Nanobody design against ribonuclease VapC

The target was the bacterial ribonuclease VapC.

Target sequence: MKNNSLIYLLDTNVCIMYLKGKSLSINHHLDNLEPEKIAVCSVVKAELFYGSMRSNNLQKAIAVQKIFIEQFVSLPFDDECAENYGKIRADLANSGTPISSNDIQIASIALVNNLILVTHNVREFKRVKGLQIEDWEIV

Starting nanobody, numbered sequentially along the chain: EVQLVESGGGVVQPGGSLRLSCVASRITIEFSNFAWYRQTPGNQRDWLATIQFDDDIGYADSVKGRFTVSRDNAKNTVYLQMNSLRPEDTALYYCRDRILRYWGQGTLVTVSS

Co-folded model of the target and the binder:
Amino acid sequence: MKNNSLIYLLDTNVCIMYLKGKSLSINHHLDNLEPEKIAVCSVVKAELFYGSMRSNNLQKAIAVQKIFIEQFVSLPFDDECAENYGKIRADLANSGTPISSNDIQIASIALVNNLILVTHNVREFKRVKGLQIEDWEIV
Amino acid sequence: EVQLVESGGGVVQPGGSLRLSCVASRITIEFSNFAWYRQTPGNQRDWLATIQFDDDIGYADSVKGRFTVSRDNAKNTVYLQMNSLRPEDTALYYCRDRILRYWGQGTLVTVSS
Repeated sequence: MKNNSLIYLLDTNVCIMYLKGKSLSINHHLDNLEPEKIAVCSVVKAELFYGSMRSNNLQKAIAVQKIFIEQFVSLPFDDECAENYGKIRADLANSGTPISSNDIQIASIALVNNLILVTHNVREFKRVKGLQIEDWEIV
Repeated sequence: EVQLVESGGGVVQPGGSLRLSCVASRITIEFSNFAWYRQTPGNQRDWLATIQFDDDIGYADSVKGRFTVSRDNAKNTVYLQMNSLRPEDTALYYCRDRILRYWGQGTLVTVSS
């Protein structure tokens, strides 16, 4: 079931930068949004959990990670996303501008759910036709 | 609901020191990340320092070497030690829980020449 209030999908680096508190612009954007407008997809969660599993105190790192991500809407990479992924990957291959498989999955989730992808990796994601992008690291 | 209460602000001369405290209630700081910010009138809040649950620490360039963030899990308190204070450090200082996204009410620091 799509959440009609969702607007944004966060990439992995945006989550990391927010947690560290270093980016005033990322902080400002997130601090002024209701959690119901923000999604963190399963692909991003996989990347975040990978980082937590490599921590010296992995039990605490996993607990902290879960508390953070549970505040936002979770979106899966489902069958509709998979069909969109195939289209995106074929388009990028035909234009000779590939991006990573994880990034294509994130982009497909954003497109299927009509969300704005929040990322600093504008150069690569702008190659995905129809994807709306915001870079919250720009002042 | 979660409350963060800052204290330790006041008036100090340039070159002086202050230690700010942030006492948390209804959460255990051990499982969260905390940051200090400051704000002058008409401006956005500036990030100063973050201490993560695993004690990884980051500082803004403007305060690195002068400010030290720390925490005491037993007292459920986060600290900001501010040394070598300058008039430009005059601001309202906030602590924030970065995981649960709660703000404190702030404590005022005035550095007067």

All structures and binding effects here were predicted by computation, not measured at the bench.

With the first change, T28D, predicted binding went up. Binder position 28 lay in CDR1, and neither threonine nor aspartate made a lasting contact with the target there. Elsewhere, binder Q52 gained a hydrogen bond to the backbone of target K20, while binder W47 stopped resting against target G21 and K22. The effect may have been indirect, through loop shape or charge, but the contacts did not explain it. T28D was carried forward.

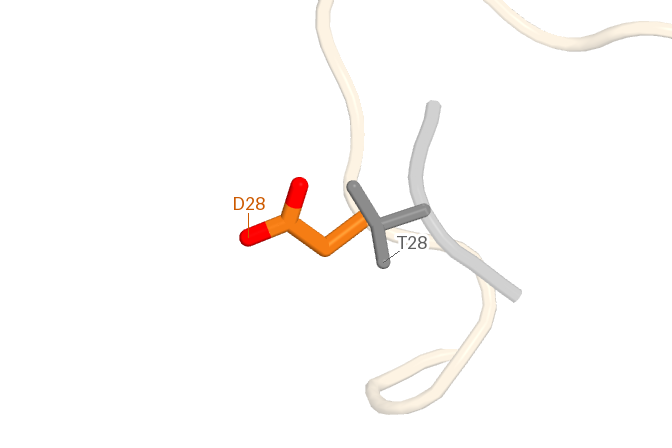
T28D, with the old side chain in gray and the new one in orange; target residues are blue in close-ups, but none lay near enough to be drawn here. Here and below, any dashes link polar atoms that lie close in one sampled model; the text follows the consensus of the predictions, so the two can differ.

Next came F31E, which was predicted to hurt binding compared with the best design so far. In CDR1, the binder's phenylalanine had lain against K60 and A63 on a target helix. With glutamate in its place, the binder could not be positioned reliably. An acid near a lysine might have looked attractive, but the result suggested that a ring covering the alanine and the lysine's hydrocarbon stem was worth more than a possible charge pair. F31 stayed.

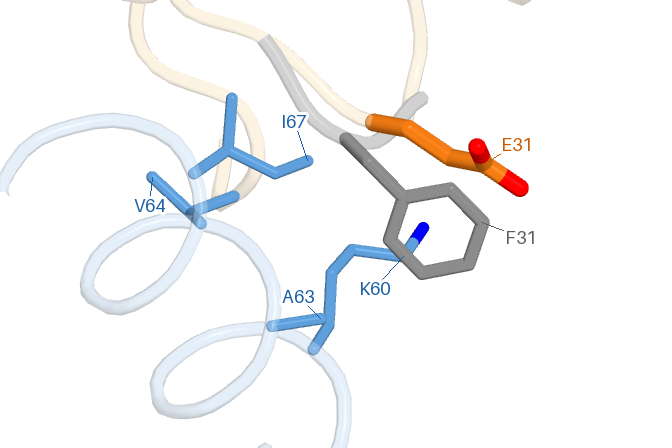
F31E, shown with target K60, A63, V64 and I67.

After F53V, modelled binding moved downward relative to the best design so far. Binder F53, in CDR2, had covered target K60, A61 and V64, and the mutant gave no trustworthy bound structure. Valine kept the nonpolar character but was much smaller, so it probably could not span the same stretch of helix. The change was dropped.

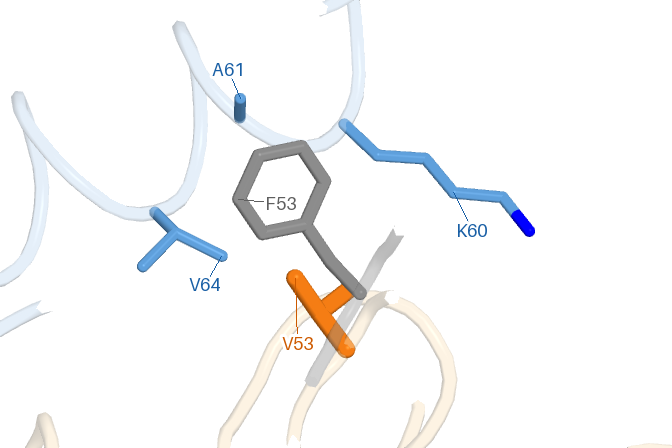
F53V, shown with target K60, A61 and V64.

The mutant combining F31I, R98G and R101L was computed to have far lower affinity than the best design so far. Besides replacing the binder's ring beside target K60 and A63, it removed both CDR3 arginines at 98 and 101. Binder R98 had lain against target Y18, hydrogen-bonded with it through both backbone and side chain, and also bonded to target N27. Binder R101 had bonded to the backbone of target L33. No dependable complex emerged. Glycine may have loosened the loop as well as removing a side chain, but the loss could not be assigned to one change, and none was kept.

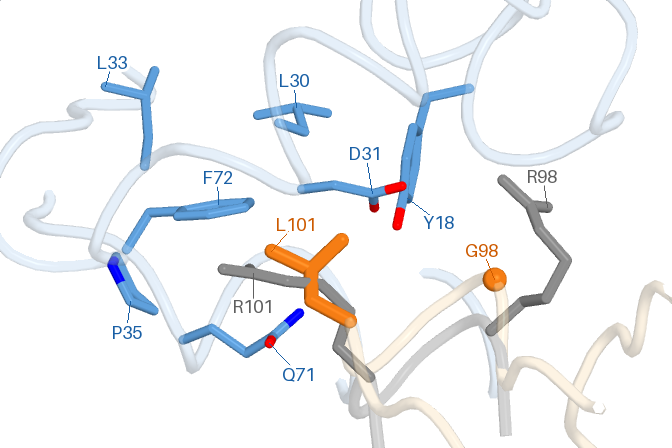
R101L and R98G, with target residues including Y18, D31, L33 and F72.

Following F31E, R98D and I99F together, the binder was expected to bind far less tightly than the best design so far. Binder I99, in CDR3, had nestled against target V64, I67 and F68, with its backbone hydrogen-bonded to target Q71. The mutant's placement was too uncertain to yield new contacts. F31E had already been unfavorable alone. Putting a short acid beside target Y18 and a bulky ring into the nonpolar patch may have added to the cost, though these effects were not separated. The mutant was set aside.

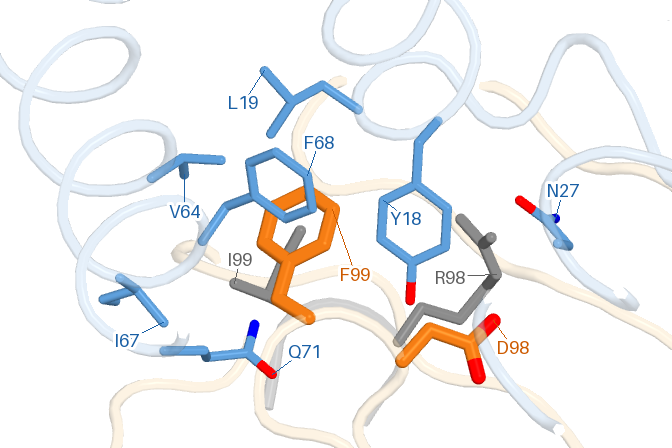
I99F and R98D, with target residues including Y18, N27, V64, I67 and F68.

In predicted binding, the mutant with S32Y, I99R and R101E fell far short of the best design so far. Binder S32, in CDR1, had only grazed target V64. The changes enlarged that residue, put a charge where binder I99 had met nonpolar side chains, and replaced the arginine that donated a hydrogen bond to target L33 with an acid. Any of these could have interfered, and there was no convincing bound arrangement to show which did. All were discarded.

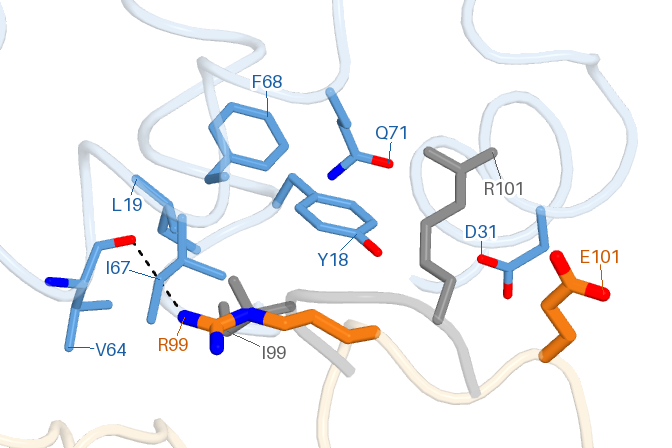
I99R and R101E, with target residues including Y18, D31, V64, I67 and F68.

With L100D, computed binding stayed about level with the best design so far. The CDR3 leucine had rested on target I67, whereas the aspartate only brushed target I67 and Q71. Giving up that packing for a charge cost little, which suggested that binder position 100 sat at the rim of the interface, where water could reach it. With no clear gain, L100 was retained.

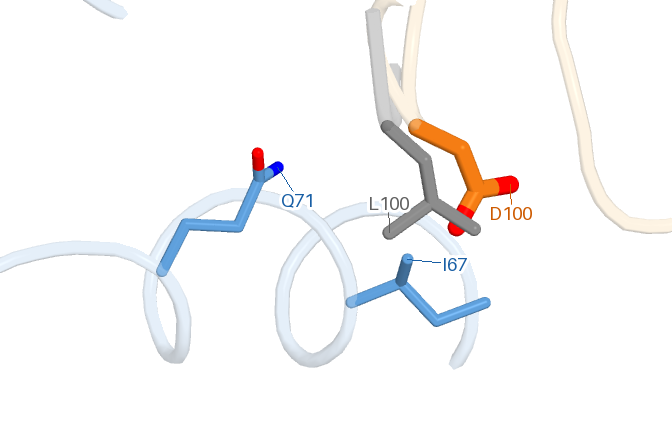
L100D, shown with target I67 and Q71.

The next mutant carried F31V, D56F and R101Q. It was predicted to hurt binding badly relative to the best design so far. Binder D56, in CDR2, had made only glancing contact with target K22, while binder F31 had met target K60 and A63, and binder R101 had reached the backbone of target L33. The new complex could not be modelled with confidence. Less cover for the helix, loss of an acid near a lysine and a shorter hydrogen-bond donor were all plausible costs, but none was isolated. These changes were not kept.

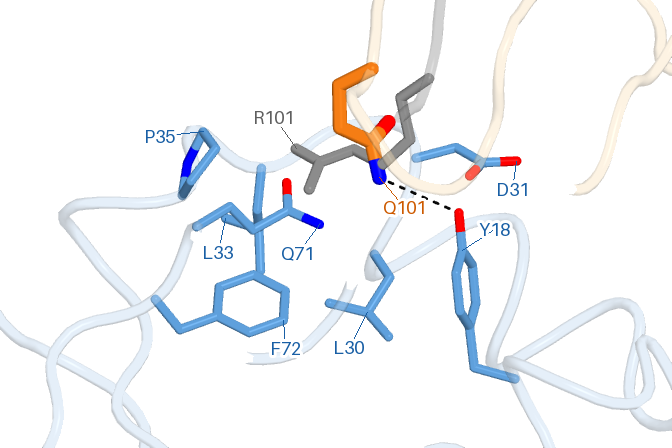
R101Q, with target residues including Y18, L30, D31, L33 and F72.

After F31T, modelled binding moved below that of the best design so far. The binder's threonine no longer lay against target K60 and A63 as the phenylalanine had, and only skimmed target V64 and I67. Together with F31E, this suggested that the site preferred a broad nonpolar face to either a small polar group or a charged one. F31 again stayed.

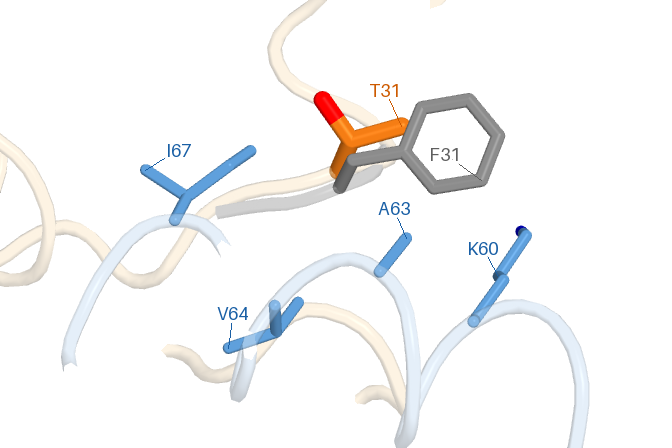
F31T, shown with target K60, A63, V64 and I67.

R101F was computed to be a strongly affinity-enhancing change against the best design so far. Where the CDR3 arginine had offered a hydrogen bond to the backbone of target L33, the phenylalanine settled among target Y18, P35, F68, Q71 and F72. That pocket was rich in aromatic rings, and filling it probably accounted for much of the gain. Binder Y37 also came to rest against target D31, and binder Q52 bonded to the backbone of target L19, although the backbone of binder I99 lost its bond to target Q71. R101F was carried forward with T28D.

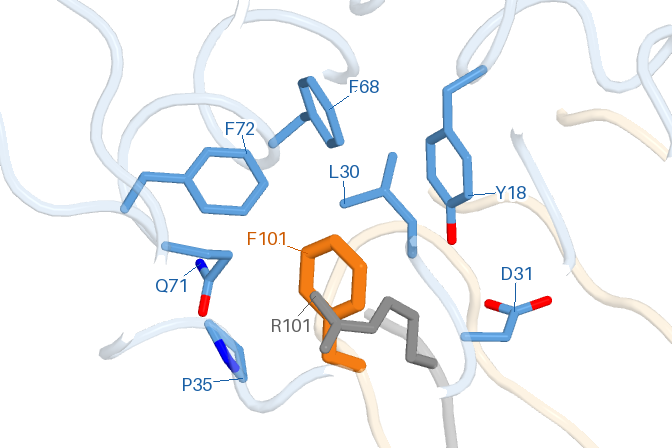
R101F, with target residues including Y18, P35, F68, Q71 and F72.

Following R98M, the binder was expected to hold the target less tightly than the best design so far. The methionine still lay against target Y18 and kept the hydrogen bond from its own backbone to that residue. It could not replace the arginine side chain's bonds to target N27 and the Y18 backbone, and a salt bridge between binder D56 and target K22 also disappeared. In this setting, the lost polar contacts seemed to go uncompensated. The mutant was not adopted.

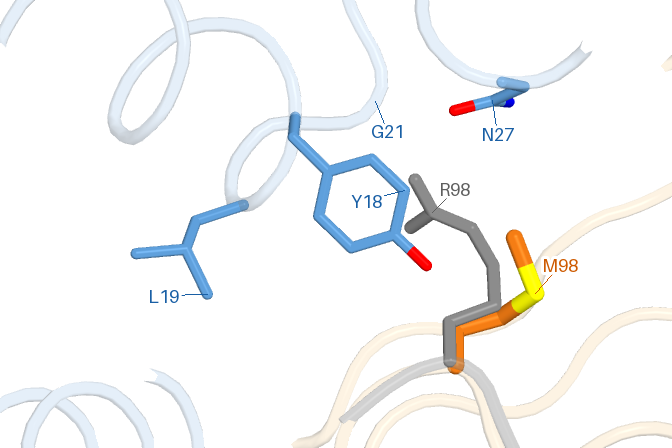
R98M, shown with target Y18, L19, G21 and N27.

The E30S mutant's predicted binding roughly matched that of the best design so far. Binder E30, in CDR1, had leaned on target K60 and formed a salt bridge with it, while serine hardly reached the lysine. The charge pair apparently contributed little, as is common when water competes for both partners. E30 was retained.

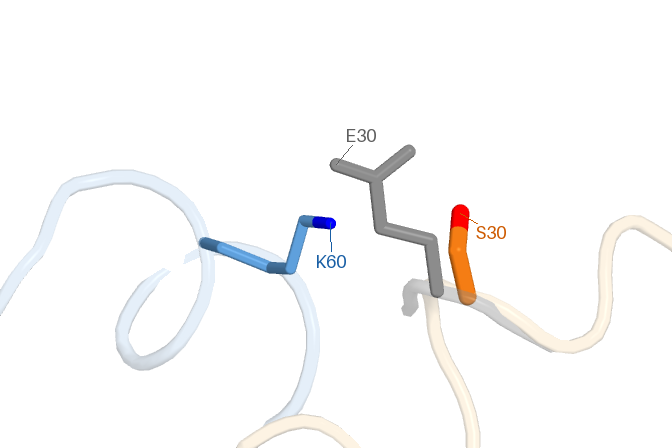
E30S, shown with target K60.

With R98M, I99V and F101R made together in CDR3, computed binding rose above that of the best design so far. Binder M98 again lacked the arginine's side-chain hydrogen bonds, but kept its backbone bond to target Y18 and now lay against target G21 as well as Y18. Binder V99 gave up contact with target V64, stayed on I67 and F68, and recovered the backbone bond to Q71. The restored binder R101 covered less of the pocket than phenylalanine had, but rested against target Y18 and F72 and bonded to Q71, instead of reaching for L33.

The framework contacts shifted too. Binder Y37 left target D31, settled against L24 and hydrogen-bonded to N27 and the G21 backbone, while binder W47 lost contact with target L24. Since R98M alone had been unfavorable, and phenylalanine had earlier been much preferred at 101, the changes appeared to depend on each other, perhaps by letting the loop seat differently. I99V was not tested alone and could not be given the credit. All three were carried forward with T28D.

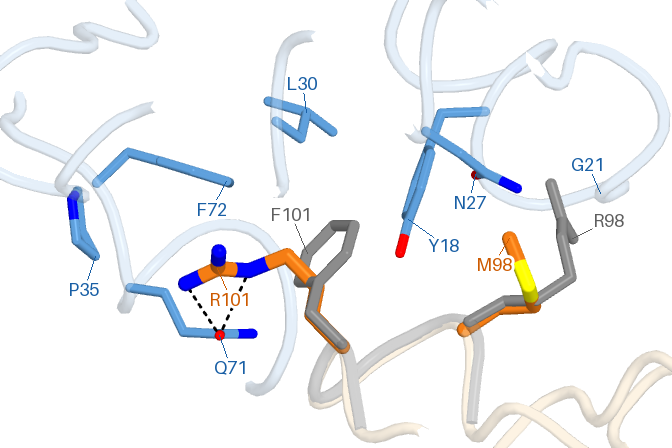
F101R and R98M, with the old binder laid onto the new pose and target residues including Y18, G21, N27, Q71 and F72.

E30S was then tried on this background. It was predicted to leave binding about the same as for the best design so far. Once more the salt bridge and packing with target K60 dwindled to a faint contact, and this time binder F31 gained contact with target V64. The repeat supported the view that the salt bridge was dispensable, but offered no reason to replace E30.

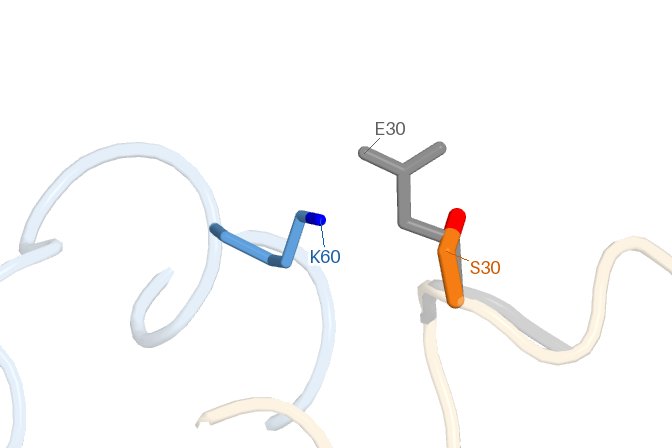
E30S, shown beside target K60.

After M98Y, modelled binding moved sharply downward from the best design so far. The tyrosine lay against target Y18, G21 and N27, but the hydrogen bond from the binder backbone at 98 to target Y18 was gone. Binder Y37 also lost its bond to the backbone of target G21, and binder W47 came away from target G21 and K22. New contacts from binder Q52, V99 and R101, to target K20, V64 and the L30 backbone respectively, did not compensate. The rigid ring probably disturbed a fit that flexible arginine or methionine could accommodate. M98 stayed.

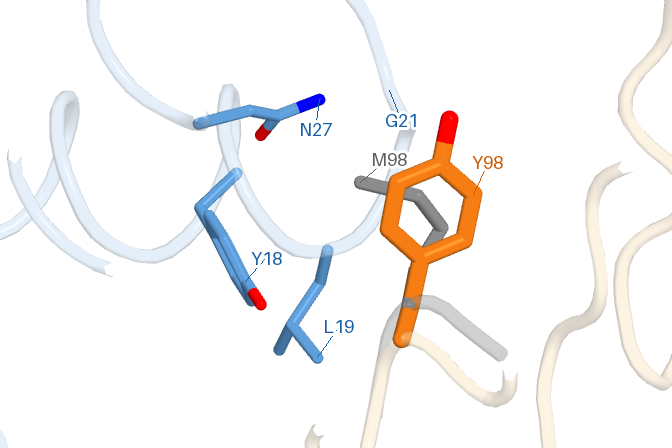
M98Y, shown with target Y18, L19, G21 and N27.

The best design overall carried T28D, R98M and I99V, with position 101 back at its original arginine. Its predicted binding was far better than that of the starting nanobody, and its interface was modelled with confidence.

Final sequence: EVQLVESGGGVVQPGGSLRLSCVASRIDIEFSNFAWYRQTPGNQRDWLATIQFDDDIGYADSVKGRFTVSRDNAKNTVYLQMNSLRPEDTALYYCRDMVLRYWGQGTLVTVSS

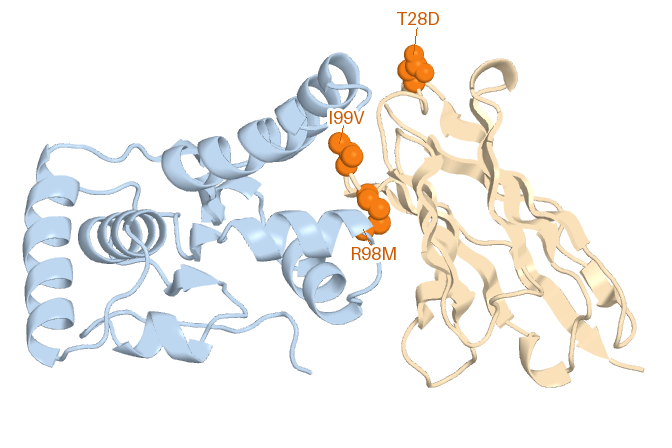
The whole final complex, with the target in pale blue, the binder in pale orange and the side chains that differ from the start as orange spheres.

Taken together, the predictions favored a binder with large nonpolar rings at 31 and 53, covering the target helix from K60 to V64. In CDR3 they favored a flexible, unbranched side chain at 98, with its backbone bonded to target Y18, and a branched nonpolar one at 99 against target I67 and F68. Binder position 101 did best when lying against target Y18 and F72. These choices went in sets: phenylalanine at 101 suited R98 and I99, while arginine with M98 and V99 did better still. Around this core, binder N33, Y37, W47 and T50 engaged the target from L19 to N27, and binder R96 and W103 held target D31, though none of these was varied. Aspartate was preferred to threonine at binder position 28 without any direct contact, and positions 30 and 100 tolerated the changes tried.

The predictions argued against smaller or polar replacements for binder F31, against shrinking F53, and against tyrosine at 98. They also disfavored the combinations that put glycine or aspartate at 98, phenylalanine or arginine at 99, or leucine, glutamate or glutamine at 101, although those changes were only ever judged alongside others.